# Reading a nanobody interface, mutation by mutation

The starting design is a 121-residue nanobody set against a largely helical surface of its target, a cyclin-like domain-containing protein from Euplotes crassus.

Starting design: QVQLVESGGGLVQAGGSLRLSCAASGFTDEDSDVAWYRQAPGKEREWVAAIIWEVGKPRYADSVKGRFTISRDNAKNTVYLQMNSLKPEDTAVYYCNVTRGEGPPDFDQYWGQGTQVTVSA

Target: MSGDAITLIPEARVMATTMTQINKVSRSAFKCRDFIKMSLDDYLQRIYQYSECHESCFVMAMIFIERVLQEYSASSKSLPFNVYTLCLASMVLAIKLSEDDTCNNEFYARLGGVSNDEMVELELELLKLIKFDIFISKEEFTSYQKEMISYQS

The predicted pose of the binder on its target:
């Protein structure tokens, strides 16, 4: 009775596809949480719809995720995330940095299906892994945006 | 066990109005999100509107902002979708969805059977 898929904005679809592939090839990077009922596509669409964020937040989130993955490549330690929680933390950071009208952490915790304490921990762990480097130059943003657009086709 | 029953669909002329209802049973907590989705023949299901727990703000897809209003009656455990200024492109089967957080980043989702809305030119 349900339809096959919920329509995603292009940026969320690219992020979901990319993170799914990264999880396949770098499974040891992430915490093992294999049984998650909601698809990553639906999870990212939920974040987009409910936070009312601009689609540029997906570009920013992918940049932060790349910075996290570079730290993983530099060490042998697994990340303190599964794919879903890394996406959640990265999107929340992007939203808080770029949007004028943001919500409190209780809202983002409910949105992401995590506890308030876990939401705070995820944000802090993300910031630590990227060494609090939250600056994104126009050149870096544009480069990632172009790459994500090339995946939409 | 959560059960959802949609009602209020029907045939209406363009510019008209309908109010959809989603009656829920098997739960009573305010931690659930209730959303409306729609699916036209041959198209993917699309999100229309949501109301996030009692104290949250309603959310709307751009295509329905200003025309549709989602609301909740806690005493009846029912969510409504008031659809005004209906257009032929609003023609679809409308589905109620309840999403509940269950701890770790996962959700249980429940769907109704759908109610048909047809908007004639």
């Amino acid at each position: 009775m349900s339809g096959d898929a919920i329509t995603l904005i292009p940026e969320a679809r690219v992020m979901a596809t990319t993170m799914t592939q990264i999880n396949k090839v770098s499974r040891s990077a992430f915490k093992c949480r294999d049984f998650i009922k909601m698809s990553l596509d639906d999870y990212l669409q939920r974040i987009y719809q409910y936070s009312e964020c601009h689609e540029s937040c997906f570009v920013m989130a992918m940049i932060f995720i790349e910075r996290v993955l570079q730290e993983y490549s530099a060490s042998s330690k697994s990340l303190p995330f599964n794919v879903y929680t890394l996406c959640l933390a990265s999107m929340v950071l992007a939203i808080k940095l770029s949007e004028d009208d943001t919500c409190n952490n209780e809202f983002y915790a409910r949105l992401g299906g995590v506890s308030n304490d876990e939401m705070v921990e995820l944000e802090l762990e993300l910031l630590k892994l990227i060494k609090f480097d939250i600056f994104i130059s126009k050149e870096e943003f544009t480069s990632y945006q172009k790459e994500m657009i090339s995946y939409q086709s | 066990q959560v059960q959802l029953v949609e009602s209020g669909g029907g045939l209406v002329q363009a510019g008209g109005s309908l109010r959809l209802s989603c009656a829920a049973s098997g739960f009573t907590d305010e931690d659930s999100d209730v959303a409306w989705y729609r699916q036209a023949p041959g198209k993917e299901r699309e999100w229309v509107a949501a109301i996030i727990w009692e104290v949250g703000k309603p959310r709307y897809a751009d295509s329905v902002k200003g025309r549709f209003t989602i609301s909740r009656d806690n005493a009846k455990n029912t969510v409504y979708l008031q659809m005004n200024s209906l257009k032929p492109e609003d023609t679809a089967v409308y589905y109620c969805n309840v999403t509940r957080g269950e701890g770790p980043p996962d959700f249980d989702q429940y769907w109704g059977q759908g109610t048909q809305v047809t908007v004639s030119a």

Numbering runs sequentially along each chain, without an antibody scheme. The binder's Trp47 and CDR2 gather around target Tyr50, while its Asp33 and Arg59 form salt bridges with target Arg46 and Glu52, respectively. CDR3 lies across target Ile36, Lys37, Met38, Tyr43, Tyr84 and Thr85.

Nothing here is measured: all structures and binding effects are computed.

## 1. Ile52Thr

Ile52, in CDR2, rests against target Tyr50 and Phe107. Is the Ile52Thr variant expected to gain or lose affinity?

Result: It is expected to lose affinity, so the start remains the running best. Threonine keeps target Tyr50 but loses Phe107, although binder Trp53 gains target Leu111. A short, polar side chain probably covers this aromatic patch poorly.

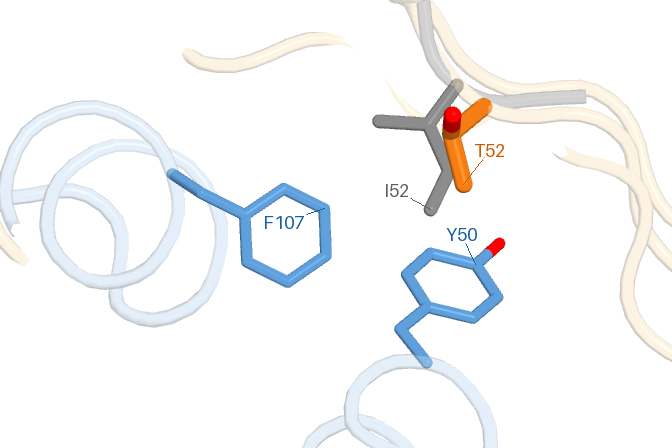
Ile52Thr, with the old side chain gray, the new one orange, and target Tyr50 and Phe107 blue. Here and below, any dashes link polar atoms that lie close in one sampled model; the text counts only contacts that most of the models share.

## 2. Glu102Thr

Glu102, in CDR3, has no consistent contact with the target. Is Glu102Thr worth pursuing?

Result: Yes, it is predicted to bind better and becomes the running best. Threonine brushes target Lys37, binder Asp106 gains a salt bridge to that lysine, and binder Glu44 meets target Ala5. Removing a negative charge from this acidic loop may help Asp106 settle against its partner.

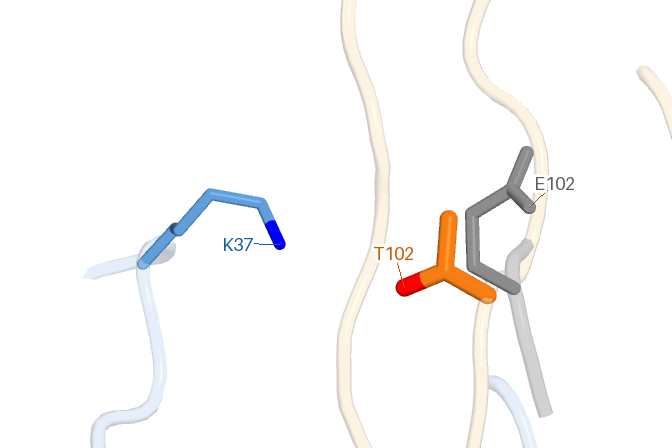
Glu102Thr beside target Lys37.

## 3. Arg59Ile

Arg59, in CDR2, touches target Tyr50, Glu52 and Phe107, with a hydrogen bond to the tyrosine's backbone and a salt bridge to the glutamate. What is the call on Arg59Ile: keep, cut or indifferent?

Result: Cut; predicted binding worsens. Isoleucine still touches target Tyr50 and Glu52 but cannot make either polar interaction. That loss likely outweighs new contacts from binder Lys57 and Trp111.

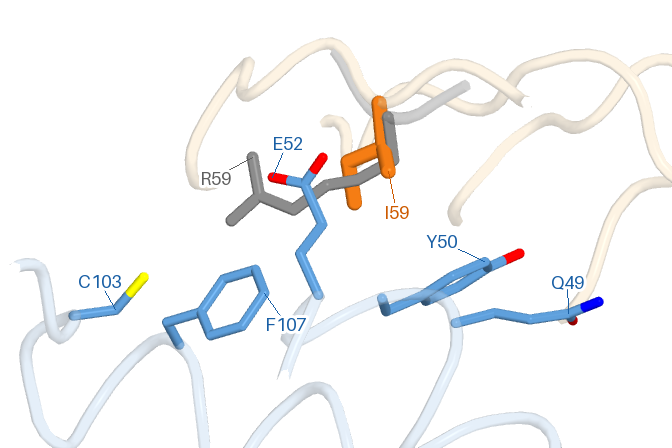
Arg59Ile among target Gln49, Tyr50, Glu52, Cys103 and Phe107.

## 4. Thr99Ile

Thr99, in CDR3, just grazes target Arg46. Does Thr99Ile compromise binding?

Result: Yes, predicted binding is severely compromised. The variant cannot be placed reliably on the target, so there are no contacts to explain the drop.

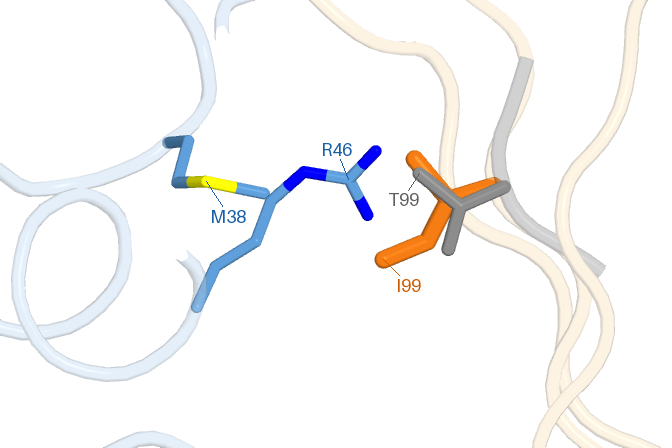
Thr99Ile near target Met38 and Arg46.

## 5. Pro105Leu

Pro105, in CDR3, nestles among target Ile36, Tyr43, Tyr84 and Thr85. Is the Pro105Leu variant predicted to gain or lose affinity?

Result: It is predicted to gain affinity, and the mutation joins Glu102Thr in the running best. Leucine keeps those neighbours and adds a backbone-to-backbone hydrogen bond with target Gly113. Unlike proline, it has a backbone NH to donate, and its nonpolar side chain probably suits the pocket.

Other contacts shift too. Binder Val55 gains target Phe107, binder Pro104 leaves target Val114, and binder Asp106 loses target Ile36 and its hydrogen bond to the Lys37 backbone.

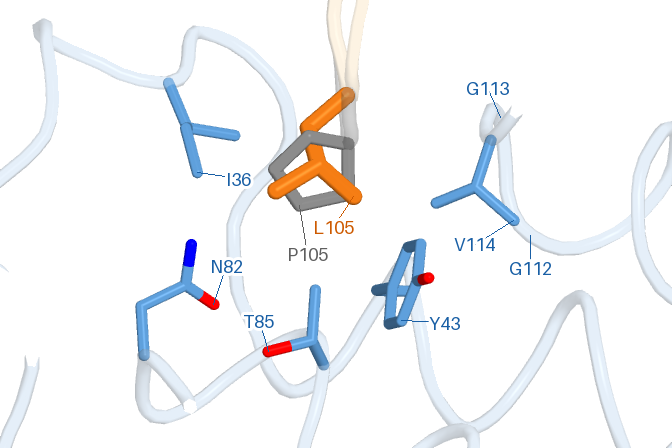
Pro105Leu with target Ile36, Tyr43, Thr85 and Gly113.

## 6. Ile52Val

Binder Ile52 now lies against target Tyr50, Phe107 and Arg110. Is the Ile52Val variant worth pursuing?

Result: No, it is predicted to bind worse. Valine keeps both aromatic partners but loses target Arg110, and binder Arg59 shifts from target Tyr50 toward Gln49 and Cys53. Since nonpolar valine falls short as threonine does, reach seems to matter here.

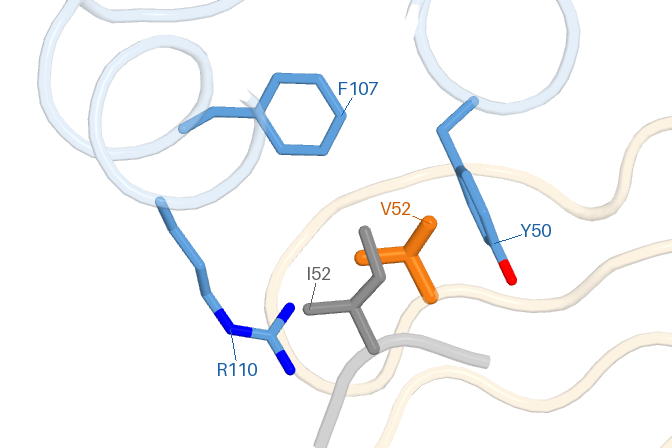
Ile52Val beside target Tyr50, Phe107 and Arg110.

## 7. Glu54Asp

Glu54, in CDR2, sits near another negative charge, target Glu106. How should we call Glu54Asp: keep, cut or indifferent?

Result: Indifferent; predicted binding is about flat, and the running best stands. Aspartate skims target Arg110. Binder Arg59 gains a salt bridge with target Glu52, while binder Val55 loses target Phe107. The charge is unchanged, and these shifts may cancel.

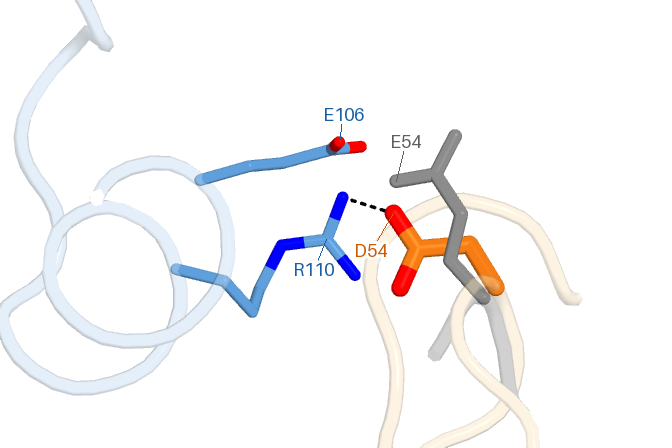
Glu54Asp with target Glu106 and Arg110.

## 8. Thr99Ile

With Leu105 in place, binder Thr99 lightly contacts target Met38 and Arg46. Does Thr99Ile compromise binding in this setting?

Result: Yes, modelled binding weakens. Isoleucine settles against target Met38, and binder Arg59 pairs with target Glu52. These gains do not explain the loss; threonine's hydroxyl may help support the base of CDR3.

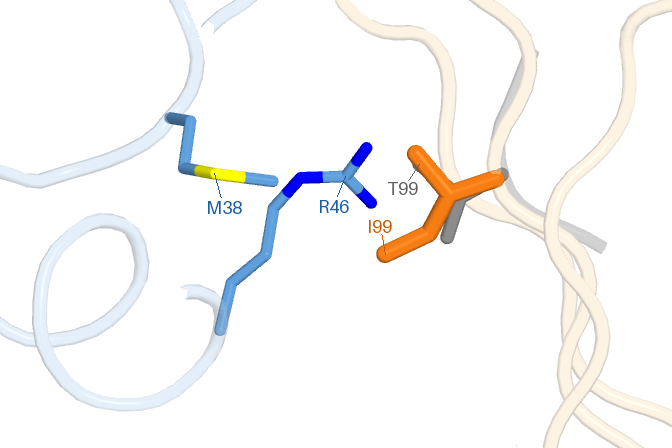
Thr99Ile beside target Met38 and Arg46.

## 9. Val55Ala

Val55, in CDR2, leans on target Phe107. Is the Val55Ala variant expected to gain or lose affinity?

Result: Likely neither; affinity is expected to hold, and valine stays. Alanine has no lasting target contact, but binder Trp53 meets target Phe107 and Arg110, which may compensate. Target Glu52 trades a salt bridge with binder Lys65 for one with binder Arg59.

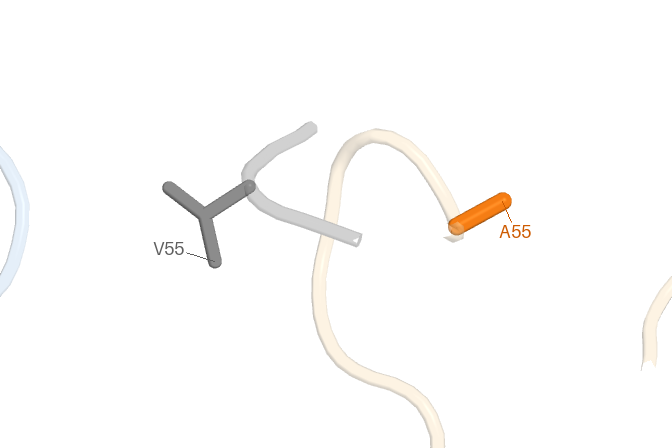
Val55Ala, with the old binder overlaid on the new pose and no target residue near enough to draw.

## 10. Leu105Gln

Binder Leu105 contacts target Ile36, Tyr43, Tyr84 and Thr85, and its backbone bonds to target Gly113. Is Leu105Gln worth taking forward?

Result: No, it is expected to bind worse. Glutamine keeps the backbone bond and adds hydrogen bonds to target Arg33 and Asn82, but loses Ile36. Binder Val55 also leaves target Phe107. The new bonds may not repay the cost of taking an amide out of water.

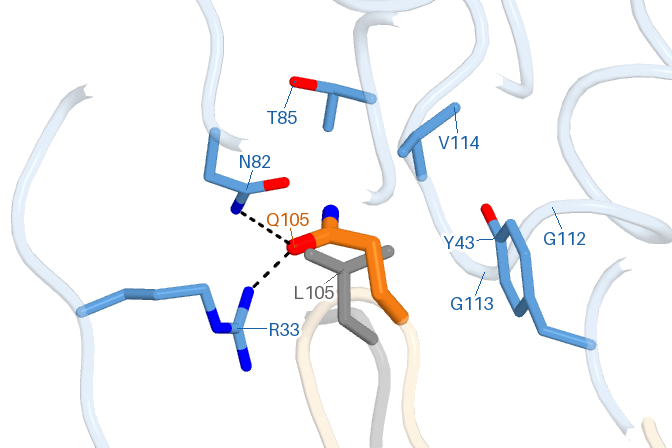
Leu105Gln among target Arg33, Tyr43, Asn82, Thr85 and Gly113.

## 11. Leu105Tyr

Binder Leu105 remains in the pocket of target Ile36, Tyr43, Tyr84 and Thr85. What is the call on Leu105Tyr: keep, cut or indifferent?

Result: Cut; computed binding worsens. Tyrosine retains leucine's partners and hydrogen-bonds to target Asn82, while binder Asp106 gains contacts with target Ile36 and Lys37. The contacts alone do not explain the decline. Perhaps tyrosine is too bulky or polar for the site.

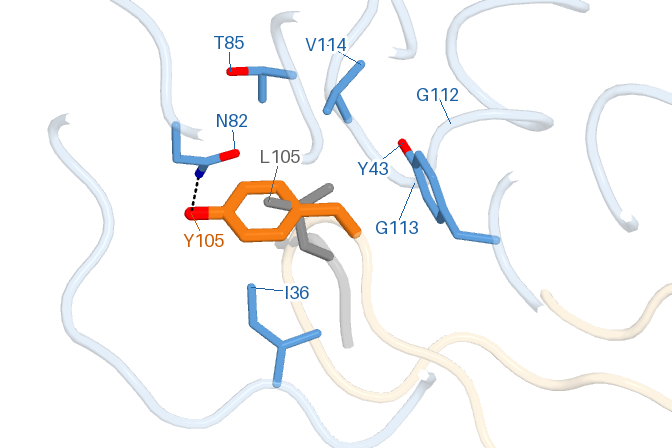
Leu105Tyr among target Ile36, Tyr43, Asn82, Thr85 and Gly113.

## 12. Thr99Val

Binder Thr99 makes only glancing contact with target Met38 and Arg46. Does Thr99Val compromise binding?

Result: Yes, binding is predicted to suffer. Valine makes the same faint contacts, and binder Arg59 gains the salt bridge to target Glu52, so the interface shows no clear cause. Valine has nearly threonine's shape, with a methyl replacing the hydroxyl. Together with Thr99Ile, this suggests that the hydroxyl matters.

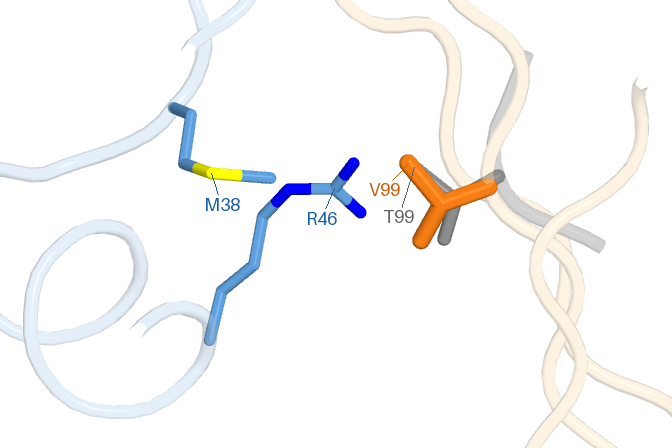
Thr99Val near target Met38 and Arg46.

## 13. Pro104Tyr

Pro104, in CDR3, only brushes target Gly113. Is the Pro104Tyr variant predicted to gain or lose affinity?

Result: It is predicted to gain affinity, making this variant the running best. Tyrosine lies against target Val114 and Glu118 and hydrogen-bonds to the glutamate, while binder Arg45 loses target Met1. A ring tipped with a hydroxyl plausibly suits this mix of nonpolar and acidic surface.

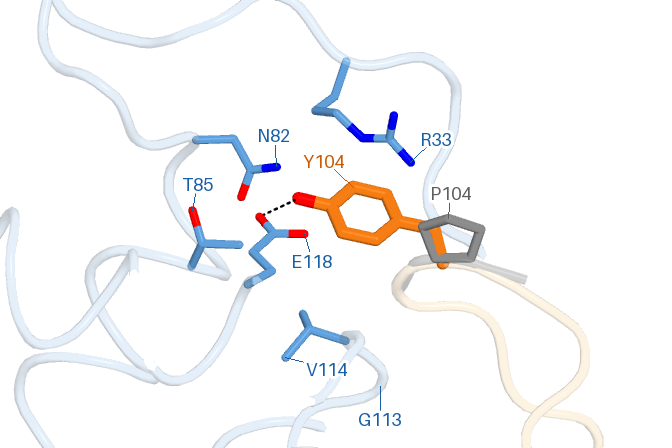
Pro104Tyr with target Gly113, Val114, Glu118 and nearby residues.

## 14. Ser32Ala

Ser32, in CDR1, grazes target Arg110. Is Ser32Ala worth pursuing?

Result: Not for binding, which is predicted to be about unchanged, so serine stays. Alanine makes the same light contact, suggesting that this hydroxyl contributes little.

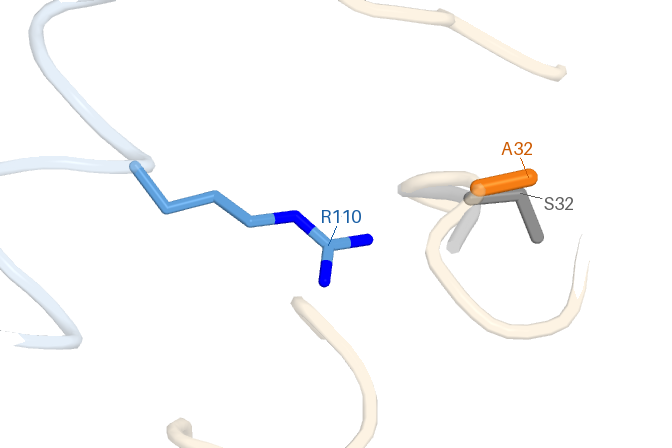
Ser32Ala beside target Arg110.

## 15. Gly101Val

Gly101, in CDR3, has no persistent target partner. How should we call Gly101Val: keep, cut or indifferent?

Result: Cut; modelled binding worsens. Valine just reaches target Arg46, Arg110 and Gly113. Binder Asp31 gains a salt bridge with target Arg110, but binder Ile52 loses target Leu111. Glycine allows backbone shapes that valine resists, and the loop may need one of them.

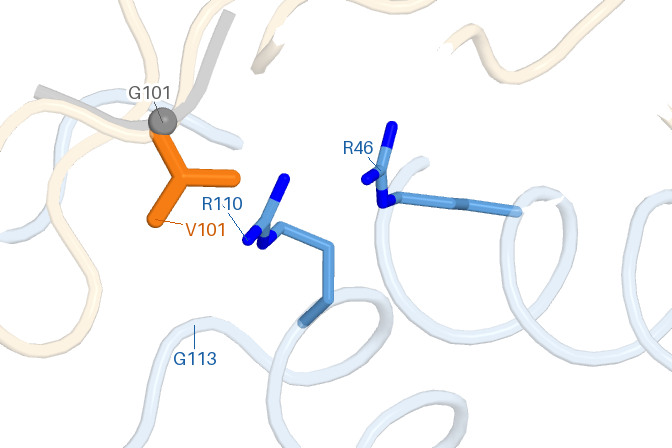
Gly101Val among target Arg46, Arg110 and Gly113.

## 16. Trp53Ser

Trp53, in CDR2, hydrogen-bonds through its backbone to target Arg110. Does Trp53Ser compromise binding?

Result: Yes, and the predicted loss is large. The hydrogen bond disappears, leaving serine in faint contact with target Arg110, and binder Val55 loses target Glu106. Since serine has the same backbone atoms, the tryptophan ring probably serves to hold CDR2 in position.

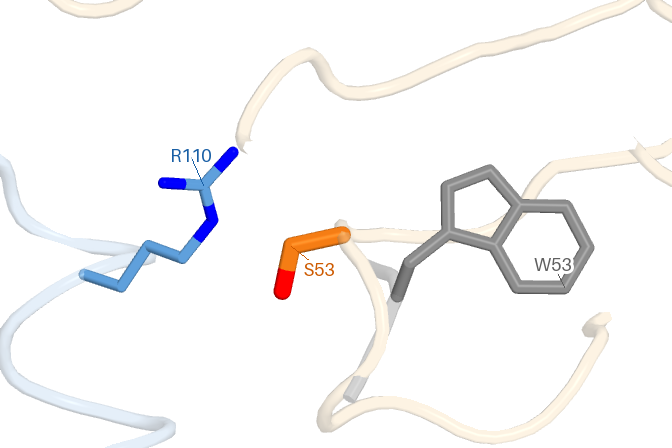
Trp53Ser beside target Arg110.

## What this target wants

The overall best design carries Glu102Thr, Pro104Tyr and Pro105Leu, all in CDR3. It is predicted to bind far better than the start, with a confidently modelled interface.

Final design: QVQLVESGGGLVQAGGSLRLSCAASGFTDEDSDVAWYRQAPGKEREWVAAIIWEVGKPRYADSVKGRFTISRDNAKNTVYLQMNSLKPEDTAVYYCNVTRGTGYLDFDQYWGQGTQVTVSA

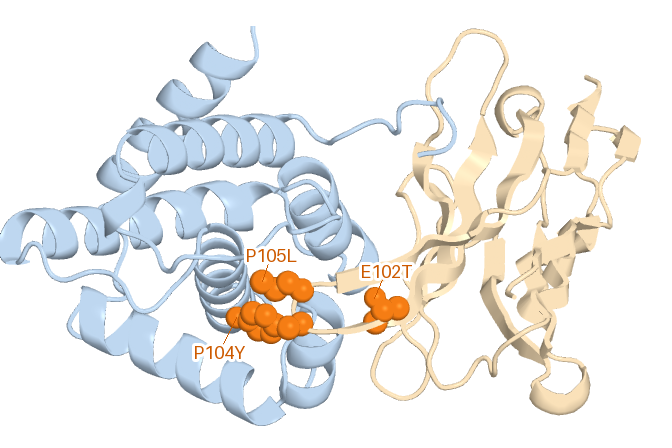
The final complex, with the target pale blue, the binder pale orange and side chains that differ from the start as orange spheres.

In CDR3, the predictions favor nonpolar leucine at 105, filling the pocket by target Ile36 and Tyr43 while its backbone bonds to target Gly113. They favor tyrosine at 104 to reach target Val114 and Glu118, and neutral threonine over glutamate at 102.

In CDR2, they favor isoleucine's full reach at 52, against target Tyr50 and Phe107, and arginine at 59 for target Glu52 and the Tyr50 backbone. Other modelled anchors go untested: binder Asp33 pairs with target Arg46 and Arg110, binder Asp106 and Asp108 pair with target Lys37, and binder Phe107 lies against target Met38 and Tyr43.

Binder positions 32, 54 and 55 tolerate the small changes tried. The predictions argue against shortening Ile52, making Arg59 nonpolar, or putting glutamine or tyrosine at 105, despite the extra hydrogen bonds those two offer. They also favor keeping binder Trp53, Thr99 and Gly101, which make little side-chain contact with the target but may shape the loops that do.